# Editing a nanobody against a Corynebacterium flavodoxin domain

The target is a flavodoxin domain-containing protein from Corynebacterium.

Target sequence: MIHIRFHSVYGSTKYYAEALAQAVGALSIEALDVPIPSDGLPVVILSPVHGPSIAGIKVAQRYHETHPIALVAVGMTLLDVAQKRDQMRSSAPEDCARFYLPGRLDYSQLNPAHRAAMTSLVAFLKAKPLKNANDKSIIVGYNKTVDHVDVDKLKPVIQWAHSAAS

Starting nanobody, numbered sequentially along the chain: EVQLQASGGGFVQPGGSLRLSCAASGSISSIKIVGWFRQAPGKEREFVSAITTGRDSDSYYADSVKGRFTISRDNSKNTVYLQMNSLRAEDTATYYCAPIDTYDIFAIFLYWGQGTQVTVSS

Modelled complex:
């Protein structure tokens, strides 16, 4: 049994949180700002990748000394690239496990400001003379529903949760 | 929280020049890539130019502005500049500066500020 805390903007983080709860069993599945009981149970924190002030890391910083913590970032970066980058390593508590899961983006769901921002990003990527695989993935996916969600990628998180609960 | 603010727009005749500034509220080196974008009425926002803020400076330009626009930075002033020369009527737009992070594509949403108007008219 674990606690789950998550933030989801476009749905894929919520989907992973619910799948994890079914696989491991959760005493609670709540938003990031809901306090975690002082029961010492493992906590999995799932959030999209958002800039330098990642709210999920703040939750980990608050609870990592009293609960085993796993941080799960969900994003559109290709999985092997994201794993090598390990974006949270420098800001997350050293004793927290870190995972990355591939997400989903449906451009039809973007508000006008977010759509303008994505159009601008894709225009920059097209102007780059040398494009890596991640750049190409973003360009190809522009203005489409891109669904990289894969529940099999939860297996390492599930394994961590079982190990931390024993 | 680092915010970017564009300024320096104005009215200019065709063939004229303007210099835009993008000032950061904190250390600009924490924003790995700063980009300039523009949007004319009735058109989609388009990429203009970008510069890296690290030790080595790489500059990128849209084809439509190559040879006319020059991007530069002064990390000590936490500012990126866009020198626009040989301006044409088609350069008329609101110009924006924003962070670019291809590994955190939603970061641009956090720093998308007001733009500065450039109008090229005889």
């Amino acid at each position: 049994m674990i606690h789950i805390r998550f933030h989801s903007v476009y749905g894929s983080t919520k989907y992973y949180a619910e799948a994890l709860a079914q696989a491991v069993g959760a005493l609670s599945i709540e938003a990031l700002d809901v306090p975690i009981p002082s029961d010492g149970l493992p906590v999995v924190i799932l959030s999209p990748v958002h800039g330098p002030s990642i709210a999920g890391i703040k939750v980990a910083q608050r609870y990592h000394e009293t609960h085993p913590i796993a941080l799960v970032a969900v994003g559109m970066t290709l999985l092997d690239v994201a794993q090598k980058r390990d974006q949270m390593r420098s800001s997350a508590p050293e004793d927290c496990a870190r995972f990355y899961l591939p997400g989903r983006l449906d451009y039809s769901q973007l508000n006008p400001a977010h759509r303008a921002a994505m159009t601008s990003l894709v225009a920059f990527l097209k102007a780059k003379p040398l494009k890596n695989a991640n750049d190409k993935s973003i360009i190809v996916g522009y203005n489409k529903t891109v669904d990289h969600v894969d529940v099999d990628k939860l297996k390492p998180v599930i394994q961590w949760a079982h190990s931390a609960a024993s | 929280e680092v915010q970017l603010q564009a300024s320096g727009g104005g009215f200019v005749q065709p063939g004229g020049s303007l210099r835009l500034s993008c000032a950061a509220s904190g250390s600009i080196s924490s924003i790995k890539i700063v980009g300039w974008f523009r949007q004319a009425p009735g058109k989609e926002r388009e990429f203009v130019s970008a510069i890296t803020t690290g030790r080595d400076s790489d500059s990128y330009y849209a084809d439509s502005v190559k040879g006319r626009f020059t991007i530069s930075r002064d990390n000590s002033k936490n500012t990126v500049y866009l020198q626009m020369n040989s301006l044409r009527a088609e350069d008329t737009a609101t110009y924006y500066c924003a962070p670019i992070d291809t590994y955190d594509i939603f970061a641009i949403f956090l720093y998308w500020g007001q733009g500065t108007q450039v109008t090229v008219s005889s």

Every structure and binding effect described here is predicted by computation, not measured.

## 1. What does I108E do in CDR3?

I108E is predicted to impair binding. In the starting design, the binder's I108 rests against A117 in a target helix, while the glutamate variant has no reliable bound pose. An alanine offers nothing to balance a charge, which may explain the loss. The starting design remains the incumbent, the best so far.

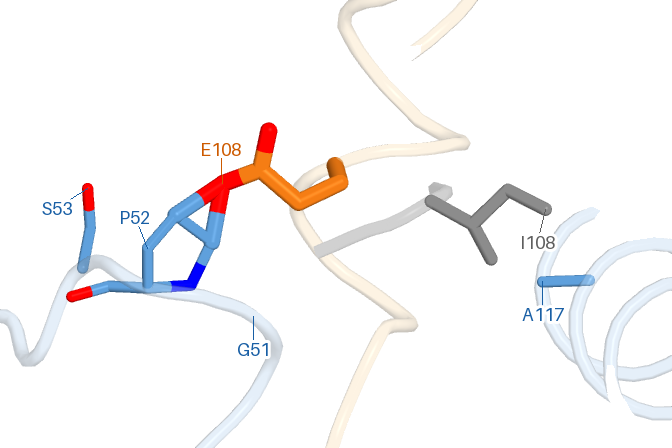
I108E is shown near target G51, P52, S53 and A117, with the old side chain gray, the new one orange and target residues blue. The close-ups each come from a single predicted structure, whose polar contacts are dashed; only those that persist from model to model count as bonds in the text.

## 2. How do T102R and Y103H fare together?

This CDR3 pair is inferior by the score. In the incumbent, T102 touches target L125 and makes a backbone hydrogen bond to N134. Y103 lies against target V81, R85 and N134 and hydrogen-bonds to N132. The variant cannot be placed with confidence. Arginine adds bulk and charge, and histidine shortens the ring's reach, so either could be responsible.

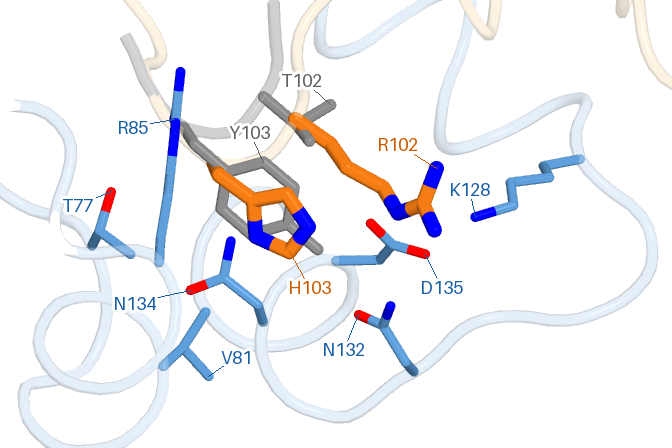
Y103H and T102R appear with target V81, R85, N132 and N134.

## 3. What follows from Y103W with I105V?

The two edits are predicted to impair binding. The incumbent's I105 sits in a hydrophobic patch formed by target M76, M118, L121 and I138. Valine trims that side chain by a carbon, while tryptophan enlarges the ring at 103 and removes its hydroxyl. No dependable pose emerges to separate their effects.

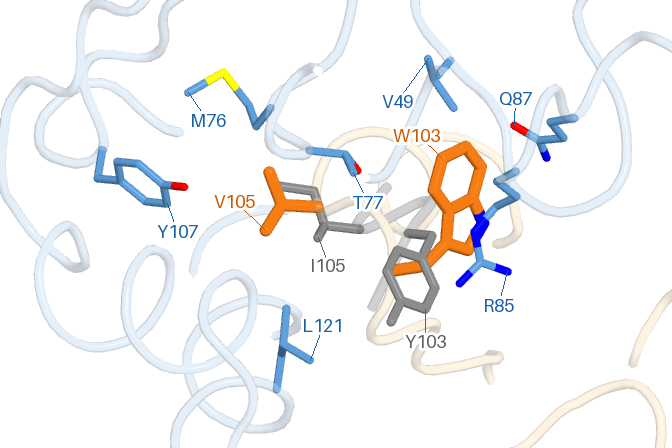
Y103W and I105V are drawn with target M76, T77, R85 and L121.

## 4. How does Y103D with I108L compare?

By the score, this variant is inferior. Aspartate might seem a natural partner for target R85, but it gives up the broad ring that also covers V81. Leucine keeps the binder hydrophobic beside target A117. The first edit is chemically more drastic, though the uncertain pose leaves the cause open.

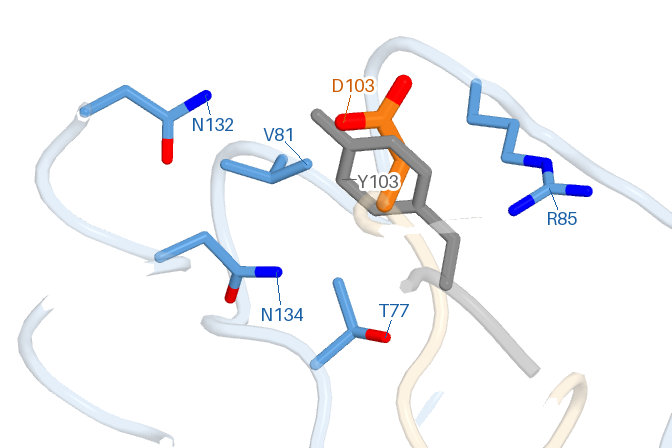
Y103D is shown among target T77, V81, R85, N132 and N134.

## 5. What happens with I33W and Y103L?

Together they are predicted to impair binding. The binder's I33, in CDR1, is one of several residues gathered around target F124, and tryptophan could crowd that cluster. Leucine at 103 has neither a flat ring nor a hydroxyl. Both explanations are inferences, since the model finds no convincing placement.

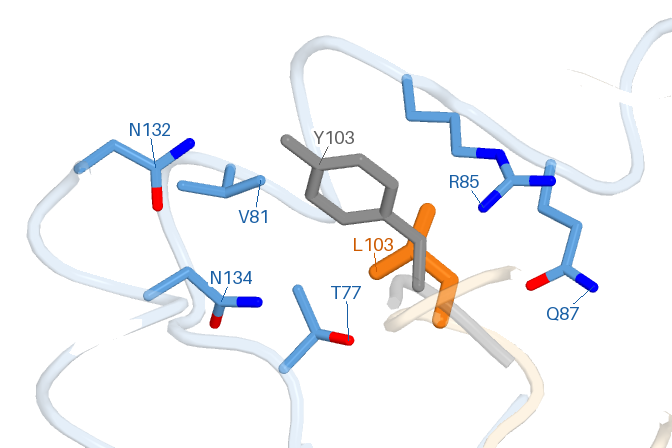
Y103L appears beside target V81, R85, N132 and N134.

## 6. What comes of I100R with Y103E?

The variant is far inferior by the score. The incumbent's I100, in CDR3, also presses on target F124. These edits put charges where two uncharged side chains pack, and burying either charge could be costly. The variant has no trustworthy pose, so nothing shows glutamate pairing with target R85.

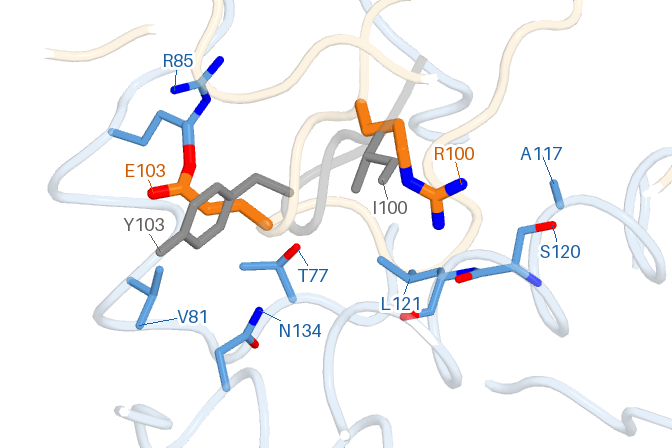
Y103E and I100R are drawn with target V81, R85, S120 and L121.

## 7. What is the effect of T102S and F106Y?

These edits are predicted to impair binding, and the starting design stays the incumbent. Serine removes a methyl group from a residue that touches target L125. Tyrosine adds a hydroxyl to the CDR3 ring that lies against target H50 and L105, where it may lack room or a partner. Modest as both edits are, the bound arrangement becomes uncertain.

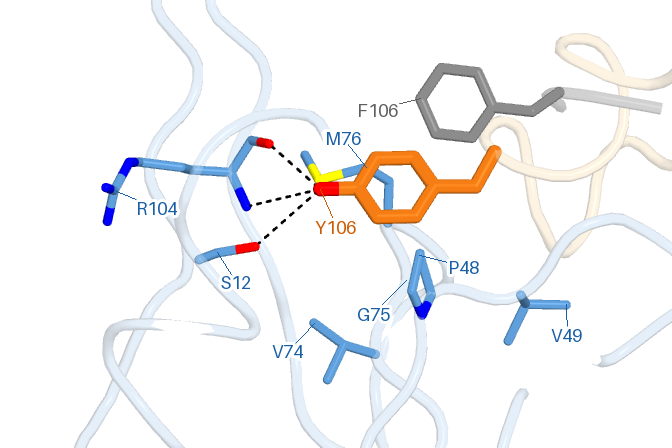
F106Y is shown with target S12, P48, V49 and M76.

## 8. How do D104N, F109Y and L110Y fare?

This CDR3 trio is far superior by the score and becomes the incumbent. The binder's L110 had no steady contact, whereas Y110 lies along the target loop of H50, G51 and P52 and hydrogen-bonds to H114. N104 sheds aspartate's charge and its packing on target H50, but keeps the V49 contact and the hydrogen bond to the G51 backbone. Y109 touches target A113, where F109 touched H114, A117 and M118.

Nearby, the binder's F106 gains the target's L110, H114 and M118. Three other contacts lapse: binder T102 with target L125, I108 with A117, and the hydrogen bond from Y103 to N132. The new tyrosine at 110 is a plausible source of the gain, but the three edits share the credit.

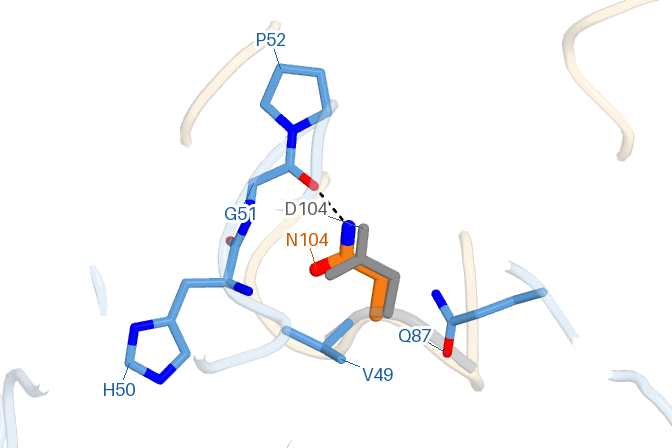
D104N appears next to target V49, H50, G51 and P52.

## 9. What do Y110N and Y111W do?

The pair is predicted to impair binding and is not kept. Of the target residues that the binder's Y110 reached, N110 retains only P52, and the hydrogen bond to H114 disappears. The binder's Y111 also touched P52, but W111 finds no consistent partner. Losing ring contact along this target loop probably matters, though both edits contribute to that loss.

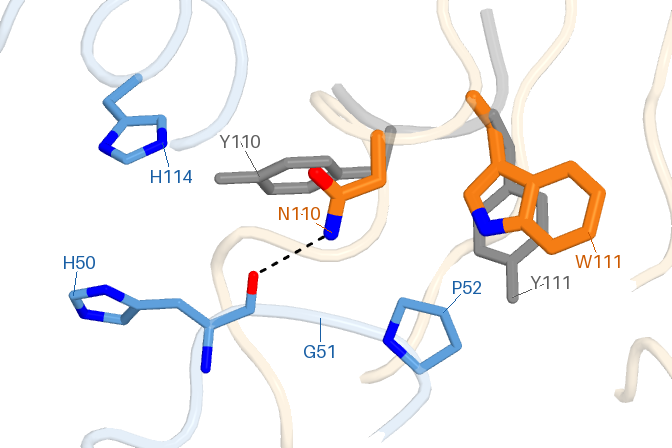
Y110N and Y111W are drawn with target H50, G51, P52 and H114.

## 10. What follows from F106W with Y110W?

The variant is about level with the incumbent by the score and does not replace it. W106 keeps the contacts with target Y10, H50, L110, H114 and M118 and adds L105. The binder's W110 still covers target H50, G51 and P52, hydrogen-bonding to H50 instead of H114. Binder I108 and W112 also reach target A117, and Y109 reaches H114. Larger rings seem to fit here, but the extra contacts bring no predicted advantage.

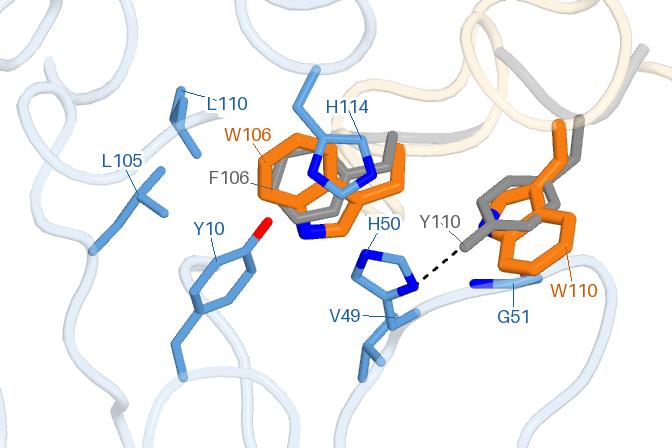
F106W and Y110W are shown with target Y10, H50, G51, L105 and H114.

## 11. How do T102G, Y103I and Y109F compare?

They are predicted to impair binding severely, leaving no credible pose. Glycine may loosen the binder backbone that hydrogen-bonds to target N134. Isoleucine replaces the ring lying on target T77, V81, R85 and N134, and F109 drops a hydroxyl near A113. Every variant that replaces Y103 has fared worse, which suggests the tyrosine matters, although it has never been changed alone.

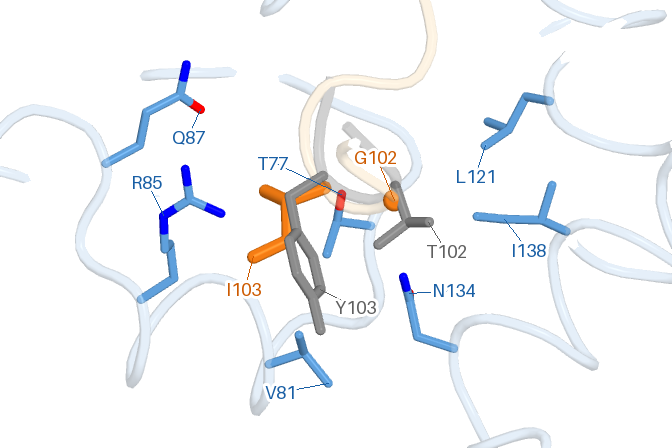
Y103I and T102G appear with target T77, V81, R85 and N134.

## 12. What happens with I105G?

By the score, I105G is far inferior. Isoleucine fills the patch of target M76, M118, L121 and I138, which glycine only grazes. The binder's Y110 also loses its hydrogen bond to target H114, although T102 regains L125. This single edit shows that position 105 matters in the model, probably because its side chain covers hydrophobic surface and steadies CDR3.

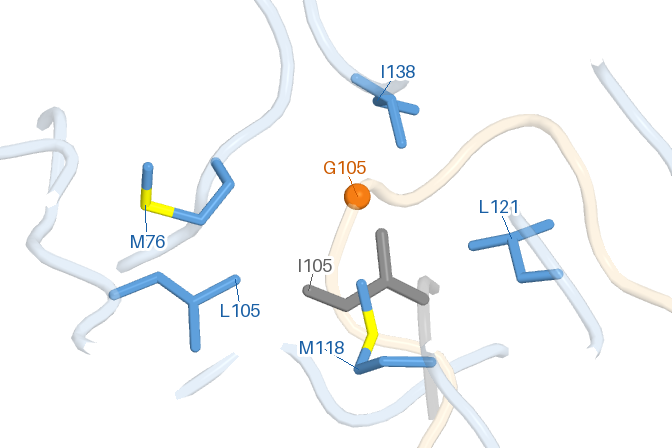
I105G is drawn among target M76, L105, M118, L121 and I138.

## 13. What comes of A107S with I108L?

The pair is predicted to improve binding, and both edits enter the incumbent. Serine at 107 only brushes target H50, as alanine did. L108 keeps isoleucine's contacts with target S120 and L121 and adds A117, so its different branching may suit this helix better. Binder N104 also gains target H50, and Y109 gains H114.

Neither edit is isolated. Still, I108L also appeared in variant 4, and its acceptance here points toward Y103D as the trouble there.

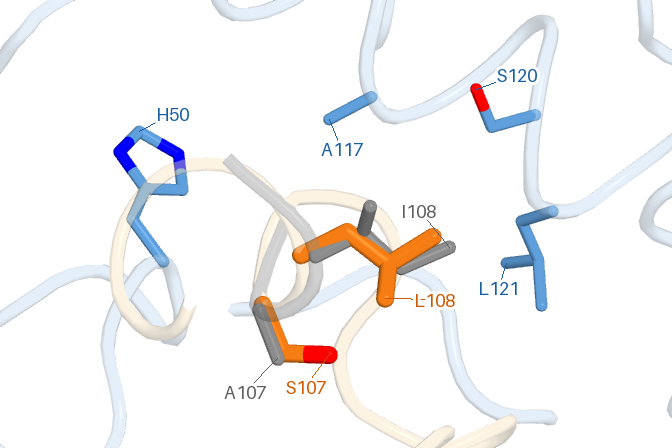
I108L and A107S are shown with target H50, A117, S120 and L121.

## 14. What is the effect of I100F, I105L and F106V?

This variant is far inferior by the score. Phenylalanine adds bulk beside target F124, and leucine reshapes the side chain in the M76 patch. Valine removes the ring that touches target Y10, H50, L105, L110 and H114. All three edits stay hydrophobic, yet the pose becomes unreliable, suggesting that shape matters in at least one of these places.

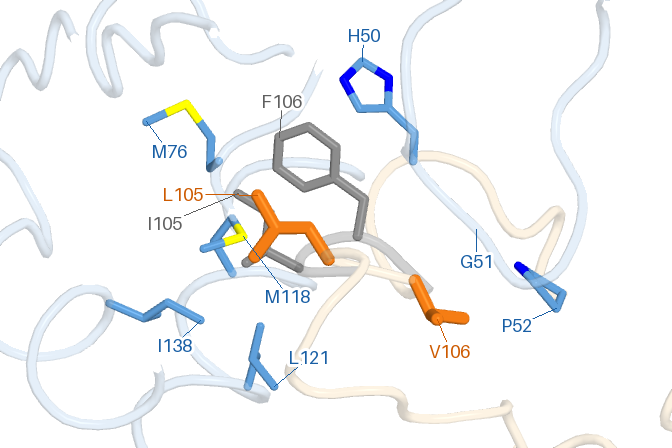
I105L and F106V appear with target H50, M76, M118, L121 and I138.

## 15. What does I105V do alone?

I105V is predicted to leave binding about unchanged, and the incumbent keeps isoleucine. Valine holds on to target L121 and I138 while losing M76 and M118. Compared with glycine, a small branched side chain apparently fills enough of the patch. This also makes Y103W the likelier problem in variant 3, though the surrounding sequence differed.

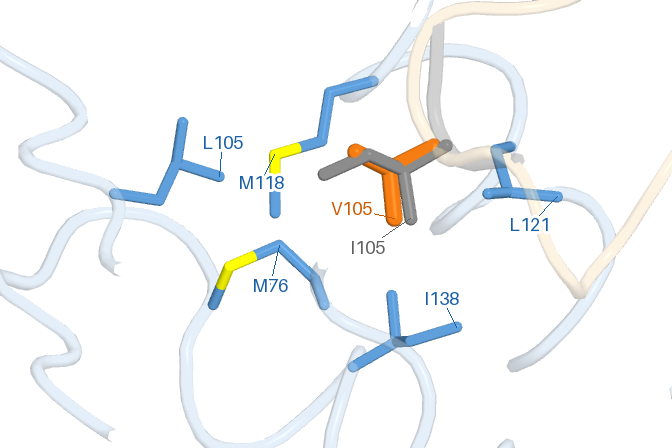
I105V is drawn with target M76, L105, M118, L121 and I138.

## 16. How does Y109A fare?

Y109A is superior by the score and becomes the incumbent. Tyrosine touched target A113 and H114, while alanine touches only A113. Elsewhere, binder I105 gains target L105. The ring is evidently dispensable, and removing it may let CDR3 settle better, but the contacts alone do not explain the gain.

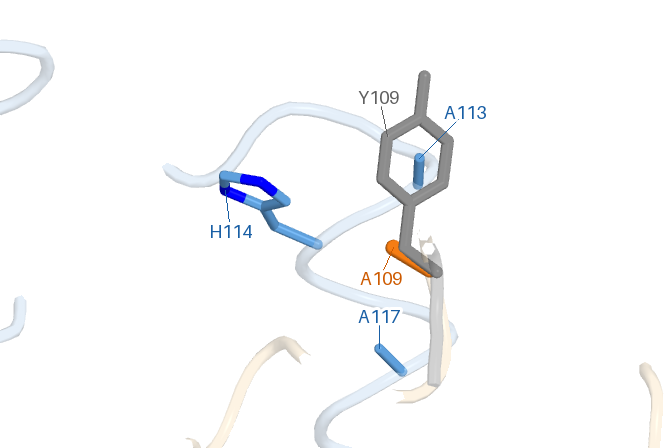
Y109A is shown beside target A113, H114 and A117.

## Which design is best overall?

Variant 16 is the best, far superior to the start by the score and with a confidently modelled interface. It carries D104N, A107S, I108L, F109A and L110Y, all in CDR3.

Final sequence: EVQLQASGGGFVQPGGSLRLSCAASGSISSIKIVGWFRQAPGKEREFVSAITTGRDSDSYYADSVKGRFTISRDNSKNTVYLQMNSLRAEDTATYYCAPIDTYNIFSLAYYWGQGTQVTVSS

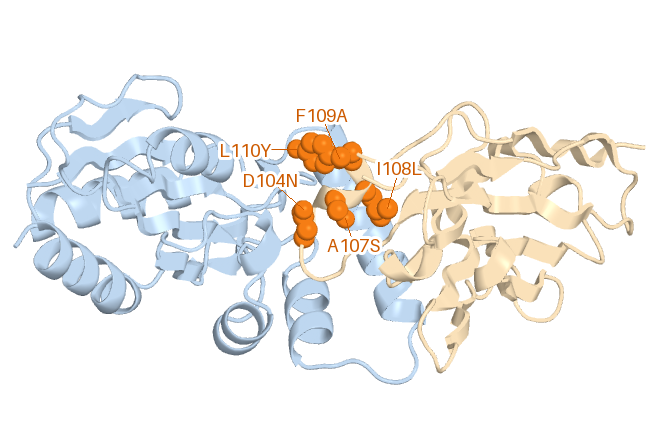
The whole final complex is shown with the target pale blue, the binder pale orange and the side chains that differ from the start as orange spheres.

## What does this target want from a binder?

The predictions favor a hydrophobic and aromatic surround for target F124, supplied by binder I33, F47, A50, Y60 and I100, with framework F37 against S120. These positions were either left alone or changed only alongside others, so their individual needs are less certain.

In CDR3, the predictions favor keeping T102, with its backbone hydrogen bond to target N134, and Y103, against V81 and R85. Asparagine at 104 can hydrogen-bond to the backbone of target H50 and G51. Position 105 calls for a branched hydrophobic side chain, isoleucine or valine, against target L121 and I138. Aromatic rings suit binder positions 106 and 110 around target H50, either phenylalanine and tyrosine or two tryptophans. Leucine at 108, introduced with serine at 107, fits beside target A117 and S120, and alanine is preferred to tyrosine at 109.

The clearest things to avoid are glutamate at 108 and glycine at 105. Combined edits also argue against replacing Y103 or putting a small side chain at 106 or 110.